User: The target is a bacterial amino acid-binding protein.

Target sequence: MQHFALTIIGRDRPGIVSSTAEIIYKLGCNIADSSNNILGGQFAMILILSHPEINDAEQLAKEFSSLEEQGLSVFVRTLKPGGEKRPELSGEACMISVYGSDKPGLVYKVAKVLSELNVNIVDLSTKLIGSAERPVYVIMCETVLPEELSVDKLKESMESLKQQLQVDISVRTVTPVEL

Starting minibinder: SRELRRELAALARELIRNADDPEARRAVVERIARVLRAHRASADLALPGPGGEGEVHRFDALPPASLVRTEPIWIREGDYFVYLKFRPPVDLRQ

Modelled complex:
Amino acid sequence: MQHFALTIIGRDRPGIVSSTAEIIYKLGCNIADSSNNILGGQFAMILILSHPEINDAEQLAKEFSSLEEQGLSVFVRTLKPGGEKRPELSGEACMISVYGSDKPGLVYKVAKVLSELNVNIVDLSTKLIGSAERPVYVIMCETVLPEELSVDKLKESMESLKQQLQVDISVRTVTPVEL
Amino acid sequence: SRELRRELAALARELIRNADDPEARRAVVERIARVLRAHRASADLALPGPGGEGEVHRFDALPPASLVRTEPIWIREGDYFVYLKFRPPVDLRQ
Repeated sequence: MQHFALTIIGRDRPGIVSSTAEIIYKLGCNIADSSNNILGGQFAMILILSHPEINDAEQLAKEFSSLEEQGLSVFVRTLKPGGEKRPELSGEACMISVYGSDKPGLVYKVAKVLSELNVNIVDLSTKLIGSAERPVYVIMCETVLPEELSVDKLKESMESLKQQLQVDISVRTVTPVEL
Repeated sequence: SRELRRELAALARELIRNADDPEARRAVVERIARVLRAHRASADLALPGPGGEGEVHRFDALPPASLVRTEPIWIREGDYFVYLKFRPPVDLRQ
């Protein structure tokens, strides 16, 4: 079964999801997964699709041409086998918070250290808060550790980075609460 | 959704007001949980603070109800900071 990633990007407006879903429904696609986000007035959506007869990403993309005529960017990518599945992440989940002045490259330096430790970044949110005279930059980074890395070892690495960058960094495990 | 966001922002400010009272904090976290349950919304809640330890709670609603997620709620008052981010728990395996 061939799976595709359909990505839709553009200025947010009512009807993007419904127009996309209508095309998918009329084509007879199966939706294996989806996610969308709105940031700064921009819309982005990724859907994992399959179709019983369409096996070519360019052929599939043509069916969404009406969205491009409405000013959206549409991309379709063929997925390798297994690429439709969500990763099975079994290590510790941690939230890393970085808080300090707005310094160039802060996100990059944090992400680089995490990559060297094989820590998976599941989600990253940033915001510049405070006043224009005293801005404070915040990074909230959701992570999952590899099985071989302890939370204490991650804390040690983040403490070293905190000192190097002169920002506040905290590492906290995530406490699940079923609703 | 705007009503949900408004309610959670008010509760986040209440968390800050009760930051130094563990029992009161726990009660507000439980109220946040009830609001999320009523809306079948999943979210992560973080309470980072300057020089102190914070908490991170992951609330999972079952079954999930929403495809469209909202921007995180960021509340800062003085040295206290609350972050709440909705998780997109939609199941479209149909």

All structures and outcomes here are computed predictions, with no binding measurements behind them.

How does the binder substitution L36Y affect recognition of the target?

Expert: Predicted recognition suffers greatly, so the starting design remains the parent sequence. Binder L36, in helix 2, only grazes target L179, and with tyrosine there the binder cannot be placed reliably. The ring may be too bulky, though that faint contact explains little.

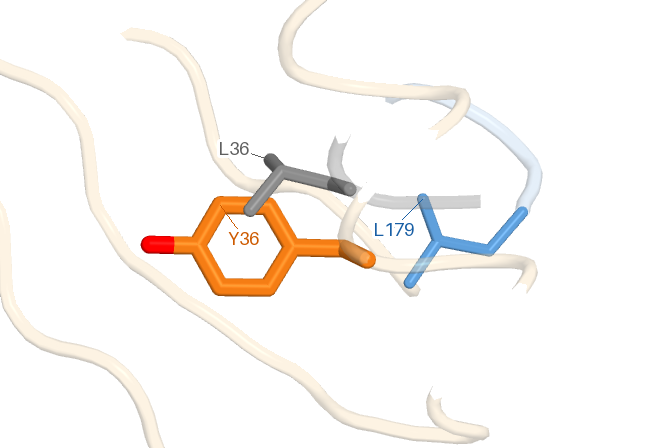
L36Y beside target L179, with the old side chain gray, the new one orange and target residues blue. Only one of the repeated predictions is pictured each time, with dashes for its possible hydrogen bonds; the text counts only contacts that most of the models share.

User: Is the version with A33S, R37K, A41G and E53L a better binder than the parent sequence?

Expert: No, it is predicted to be poorer and is dropped. Binder positions 33, 37 and 41 meet target L179 much as before, and the L53 backbone gains a hydrogen bond to target R172. However, binder D60 loses its backbone pairing with target V177 and L179, which may outweigh the gains.

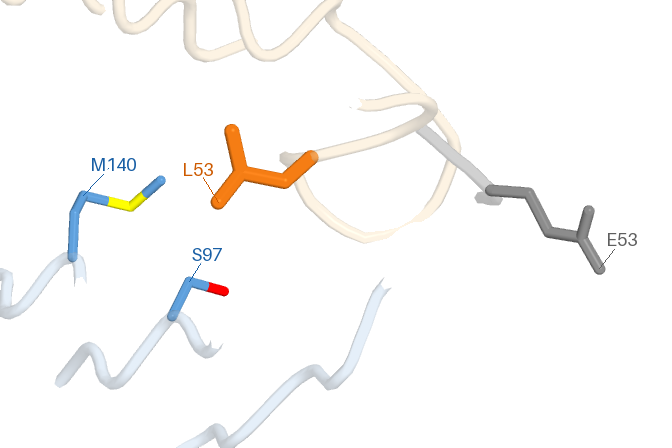
E53L with target S97 and M140, the old binder overlaid on the new pose.

User: Do D60R, L62P, L67M and R69Q bring about stronger binding?

Expert: Yes, stronger binding is predicted, and this becomes the parent sequence. In strand 2, binder R60 keeps the backbone pairing and adds a salt bridge to target E178, which aspartate could not make. In the following loop, P62 now rests on target L179, M67 settles against target S34 and S35, and Q69 pairs backbones with target N36. No one substitution can take the credit.

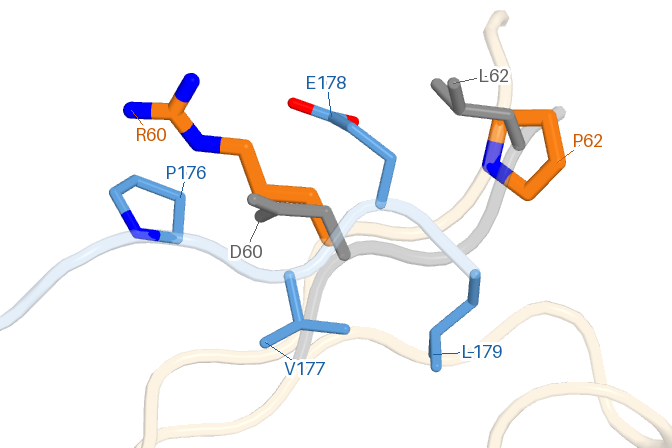
D60R and L62P with target P176, V177, E178 and L179.

User: True or false: V29I, R60E, M67R and F81L change binding very little.

Expert: True, as modelled, and the parent sequence stays. Binder E60 gives up the salt bridge but retains the backbone pairing, suggesting that the backbone matters more. R67 makes less contact than methionine, L81 still lies against target Y99 and V138, and I29 is off the interface.

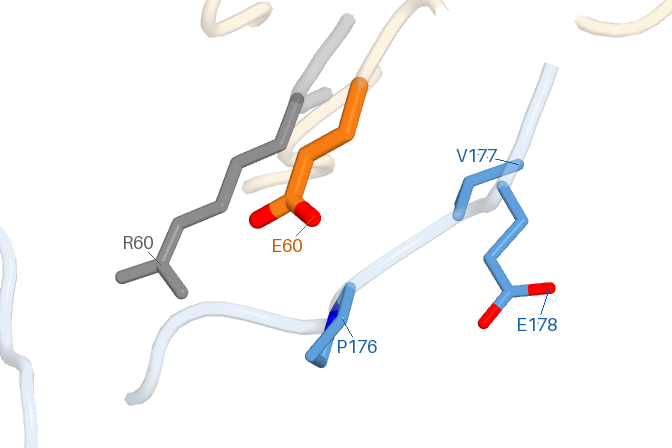
R60E with target P176, V177 and E178.

User: Would P62S, M67R and W74P be expected to raise or lower binding?

Expert: Lower it sharply, according to the prediction, so none is kept. Binder W74, in strand 3, covers target S125, T126, K127, V138 and M140, whereas proline reaches only K127 and M140 and generally suits strands poorly. That is a plausible cause, although binder position 62 also lets go of target L179.

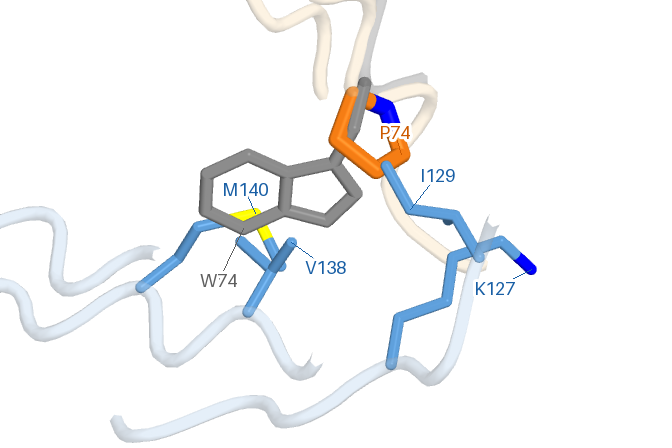
W74P with target K127, I129, V138 and M140, the old binder overlaid on the new pose.

User: What do G54W, Q69I, W74Q and L92Y do to recognition?

Expert: Predicted recognition suffers badly, and the parent sequence stands. No dependable arrangement of the complex emerges, so there are no new contacts to interpret. Losing the broad ring of binder W74 is again a suspect, but the three loop substitutions could contribute.

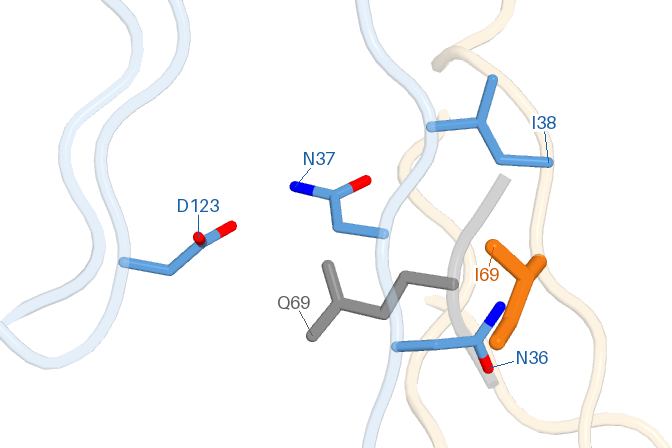
Q69I with target N36, N37, I38 and D123, the variant overlaid on the parent's pose.

User: Is the R60P, M67L and R76P version a better binder?

Expert: No, it is predicted to be far poorer and is discarded. It finds no reliable placement. In the parent sequence, R60 pairs backbones with target V177 and L179, and R76 leans on target I129 and V136. Both sit in strands, which proline, lacking an amide hydrogen, probably disrupts.

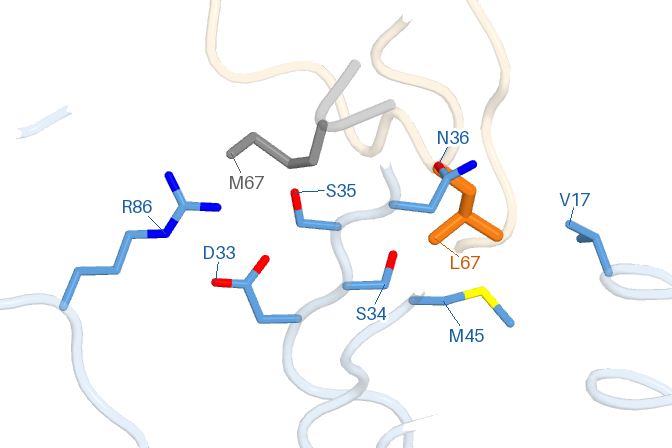
M67L with target V17, S34, S35, N36 and M45, the variant overlaid on the parent's pose.

User: Do L36M, E55K, E71R and Y83V strengthen binding?

Expert: No, predicted binding weakens greatly, so nothing carries forward. Binder E71 lies against target I38 and L39 and hydrogen-bonds to the target G40 backbone, and arginine loses all of this. In strand 4, V83 still reaches target M140 but no longer S125. Either loss could outweigh M36's closer fit to target L179.

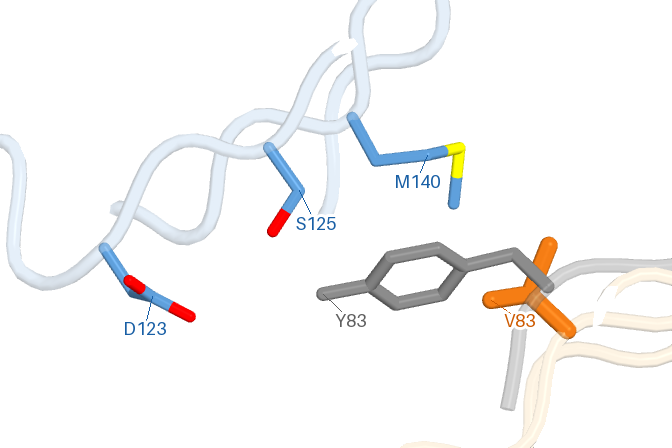
Y83V with target D123, S125 and M140.

User: True or false: D44I, V68T and Y83F make little difference to binding.

Expert: False; predicted binding improves, making this the parent sequence. In strand 1, D44I removes a negative charge near target E142 and lays a hydrophobic side chain against target M95, E142 and V174. T68 adds a hydrogen bond to target N36. F83 gives up the hydroxyl bond to target S125 but covers target M95, S125 and M140. Less repulsion and better nonpolar packing may both help.

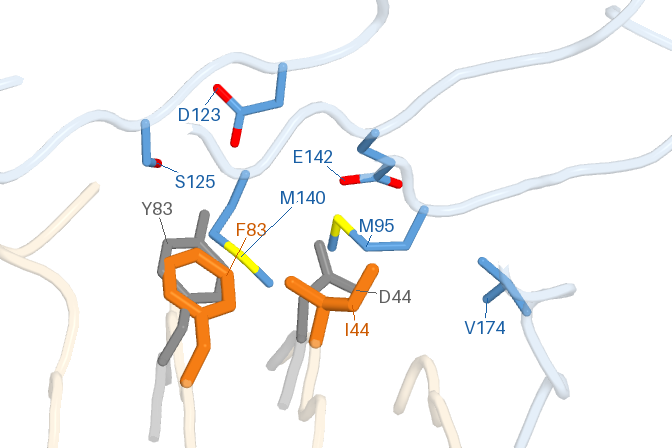
Y83F and D44I with target M95, D123, S125, M140, E142 and V174.

User: Should S66P, F81L and R93S raise or lower binding?

Expert: Neither; expected binding is about the same, and the parent sequence is retained. The binder's loops lose hydrogen bonds from S66 to target S34 and from R93 to target I31 and A32, apparently at little cost. Like phenylalanine, L81 contacts target Y99 and I129, so an aliphatic side chain may suffice.

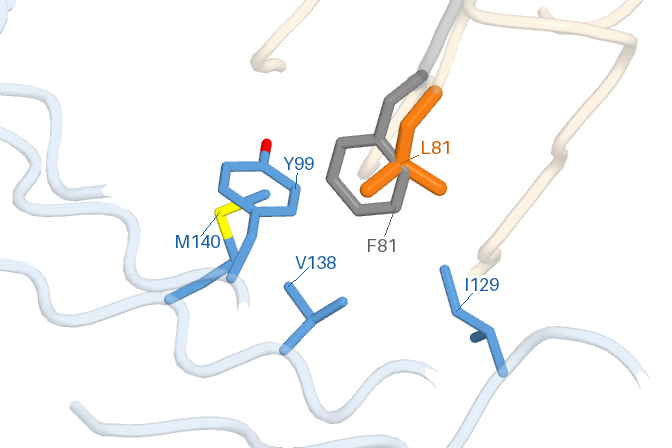
F81L with target Y99, I129, V138 and M140.

User: How does recognition respond to R37F, F81Y, K85E and R93V?

Expert: It suffers heavily in the prediction, and the set is dropped. Binder K85, in strand 4, forms a salt bridge with target D123 and a hydrogen bond with target S125. Glutamate loses both and puts negative charge near target D123 and E142, a likely penalty. Binder Y81 also loses touch with target I129 and M140, so this round does not isolate the charge reversal.

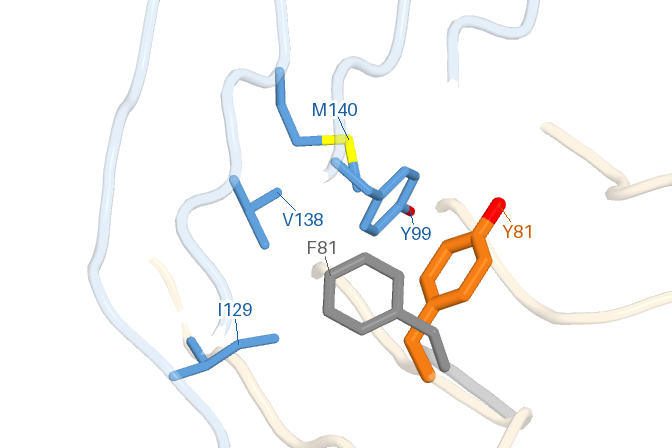
F81Y with target Y99, I129, V138 and M140.

User: Is the P72E version a better binder than the parent sequence?

Expert: Yes, it is predicted to be better and becomes the parent sequence. Binder P72, in strand 3, merely brushes target S125, while glutamate hydrogen-bonds to it. The neighbouring loop also adjusts, with binder T68 now pairing backbones with target N36. The benefit may come from the new bond, from freeing the strand of proline, or both.

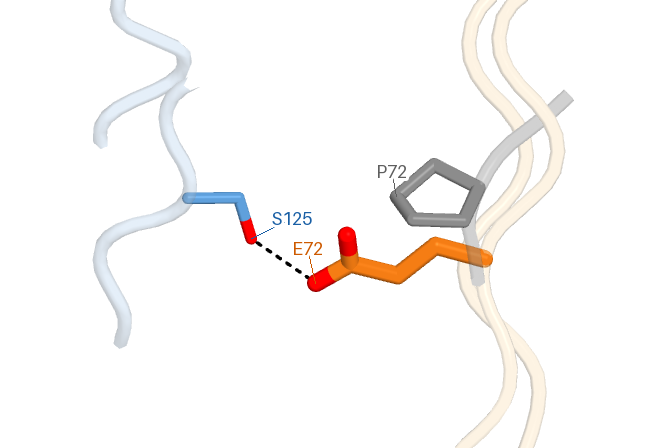
P72E with target S125.

User: Does stronger binding result from L47G, F59R and T70V?

Expert: No, modelled binding weakens, so they are left behind. Binder F59, in strand 2, sits on the hydrophobic target residues V177 and L179. Arginine makes no lasting contact, and adjacent R60 loses its backbone pairing, suggesting that the ring helps anchor this strand. V70 preserves threonine's contacts with target N36 and N37, while G47 loses only a faint touch on target R172.

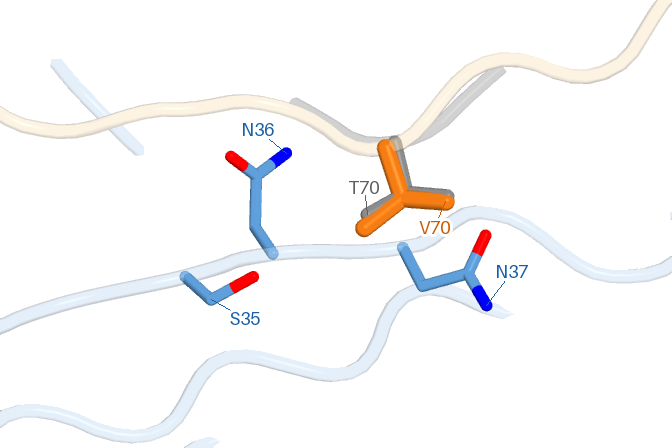
T70V with target S35, N36 and N37.

User: True or false: R60A changes binding very little.

Expert: True, by prediction, and the parent sequence keeps R60. Alanine loses the salt bridge and packing with target E178 but still pairs backbones with target V177 and L179. As the round with R60E suggested, that salt bridge appears dispensable.

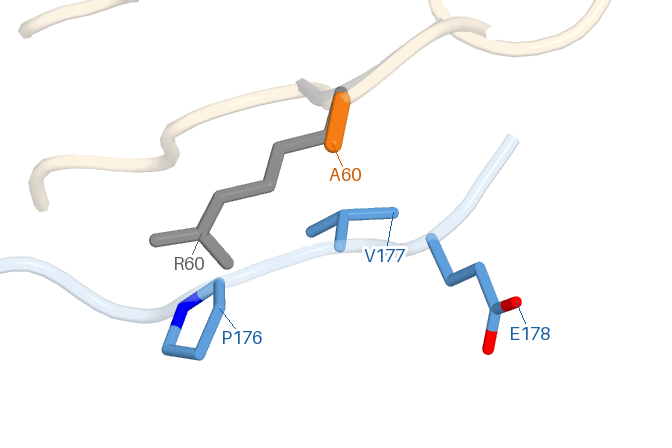
R60A with target P176, V177 and E178.

User: Would R37Y, Q69F and F83N raise or lower binding?

Expert: They are expected to lower it substantially and are not adopted. Binder F69 loses glutamine's hydrogen bonding to target N36, and N83 loses the ring's contact with target S125. Although Y37 gains a bond to the target V177 backbone, the binder shifts and its R60 unpairs from that residue, making the causes hard to separate.

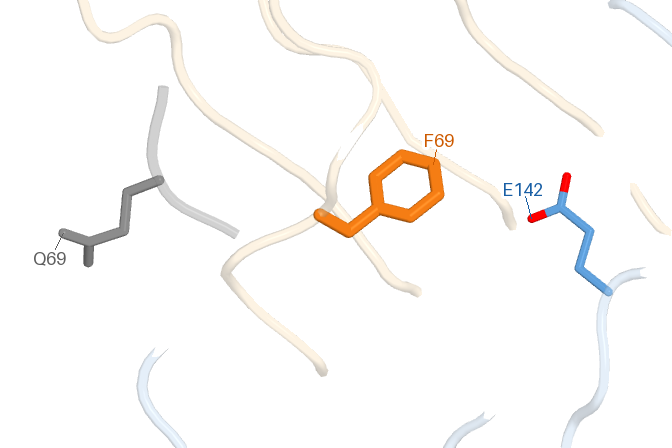
Q69F with target E142, the old binder overlaid on the new pose.

User: Which design is best overall?

Expert: The one carrying D44I, D60R, L62P, L67M, V68T, R69Q, P72E and Y83F. It is predicted to bind far better than the start, with a confidently modelled interface.

Final sequence: SRELRRELAALARELIRNADDPEARRAVVERIARVLRAHRASAILALPGPGGEGEVHRFRAPPPASMTQTEEIWIREGDYFVFLKFRPPVDLRQ

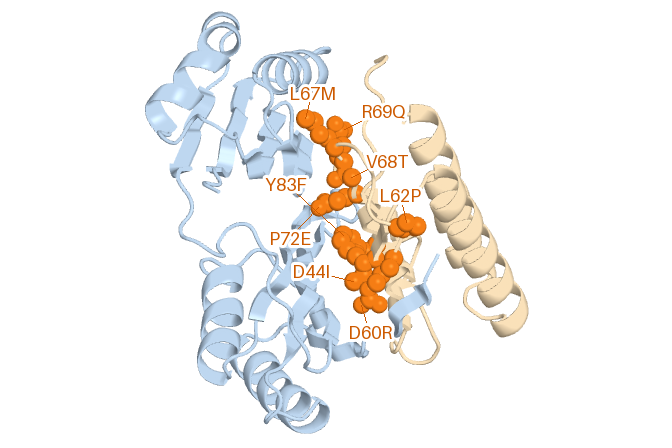
The final complex, with the target pale blue, the binder pale orange and side chains that differ from the start as orange spheres.

User: What does this target want from a binder?

Expert: The predictions favor backbone pairing in two places: binder V56, R58 and R60 along target T175, V177 and L179, and binder residues 68 to 70 against target N36. Binder R58 adds a salt bridge to target E142, hydrophobic F59 appears to steady the strand, and polar Q69 suits target N36. Position 60 does about as well with alanine as with arginine.

They also favor nonpolar cover around target M95, V138 and M140, supplied by binder I44, aromatic W74 and F83, and phenylalanine or leucine at 81. Nearby, they favor binder E72 bonding to target S125 and positive K85 facing target D123.

They disfavor tyrosine at binder position 36. Judging only from combined substitutions, they also disfavor proline in the contacting strands, smaller side chains at 74 and 83, arginine at 59 or 71, and negative charge at 44 or 85, close to the target's own acidic residues.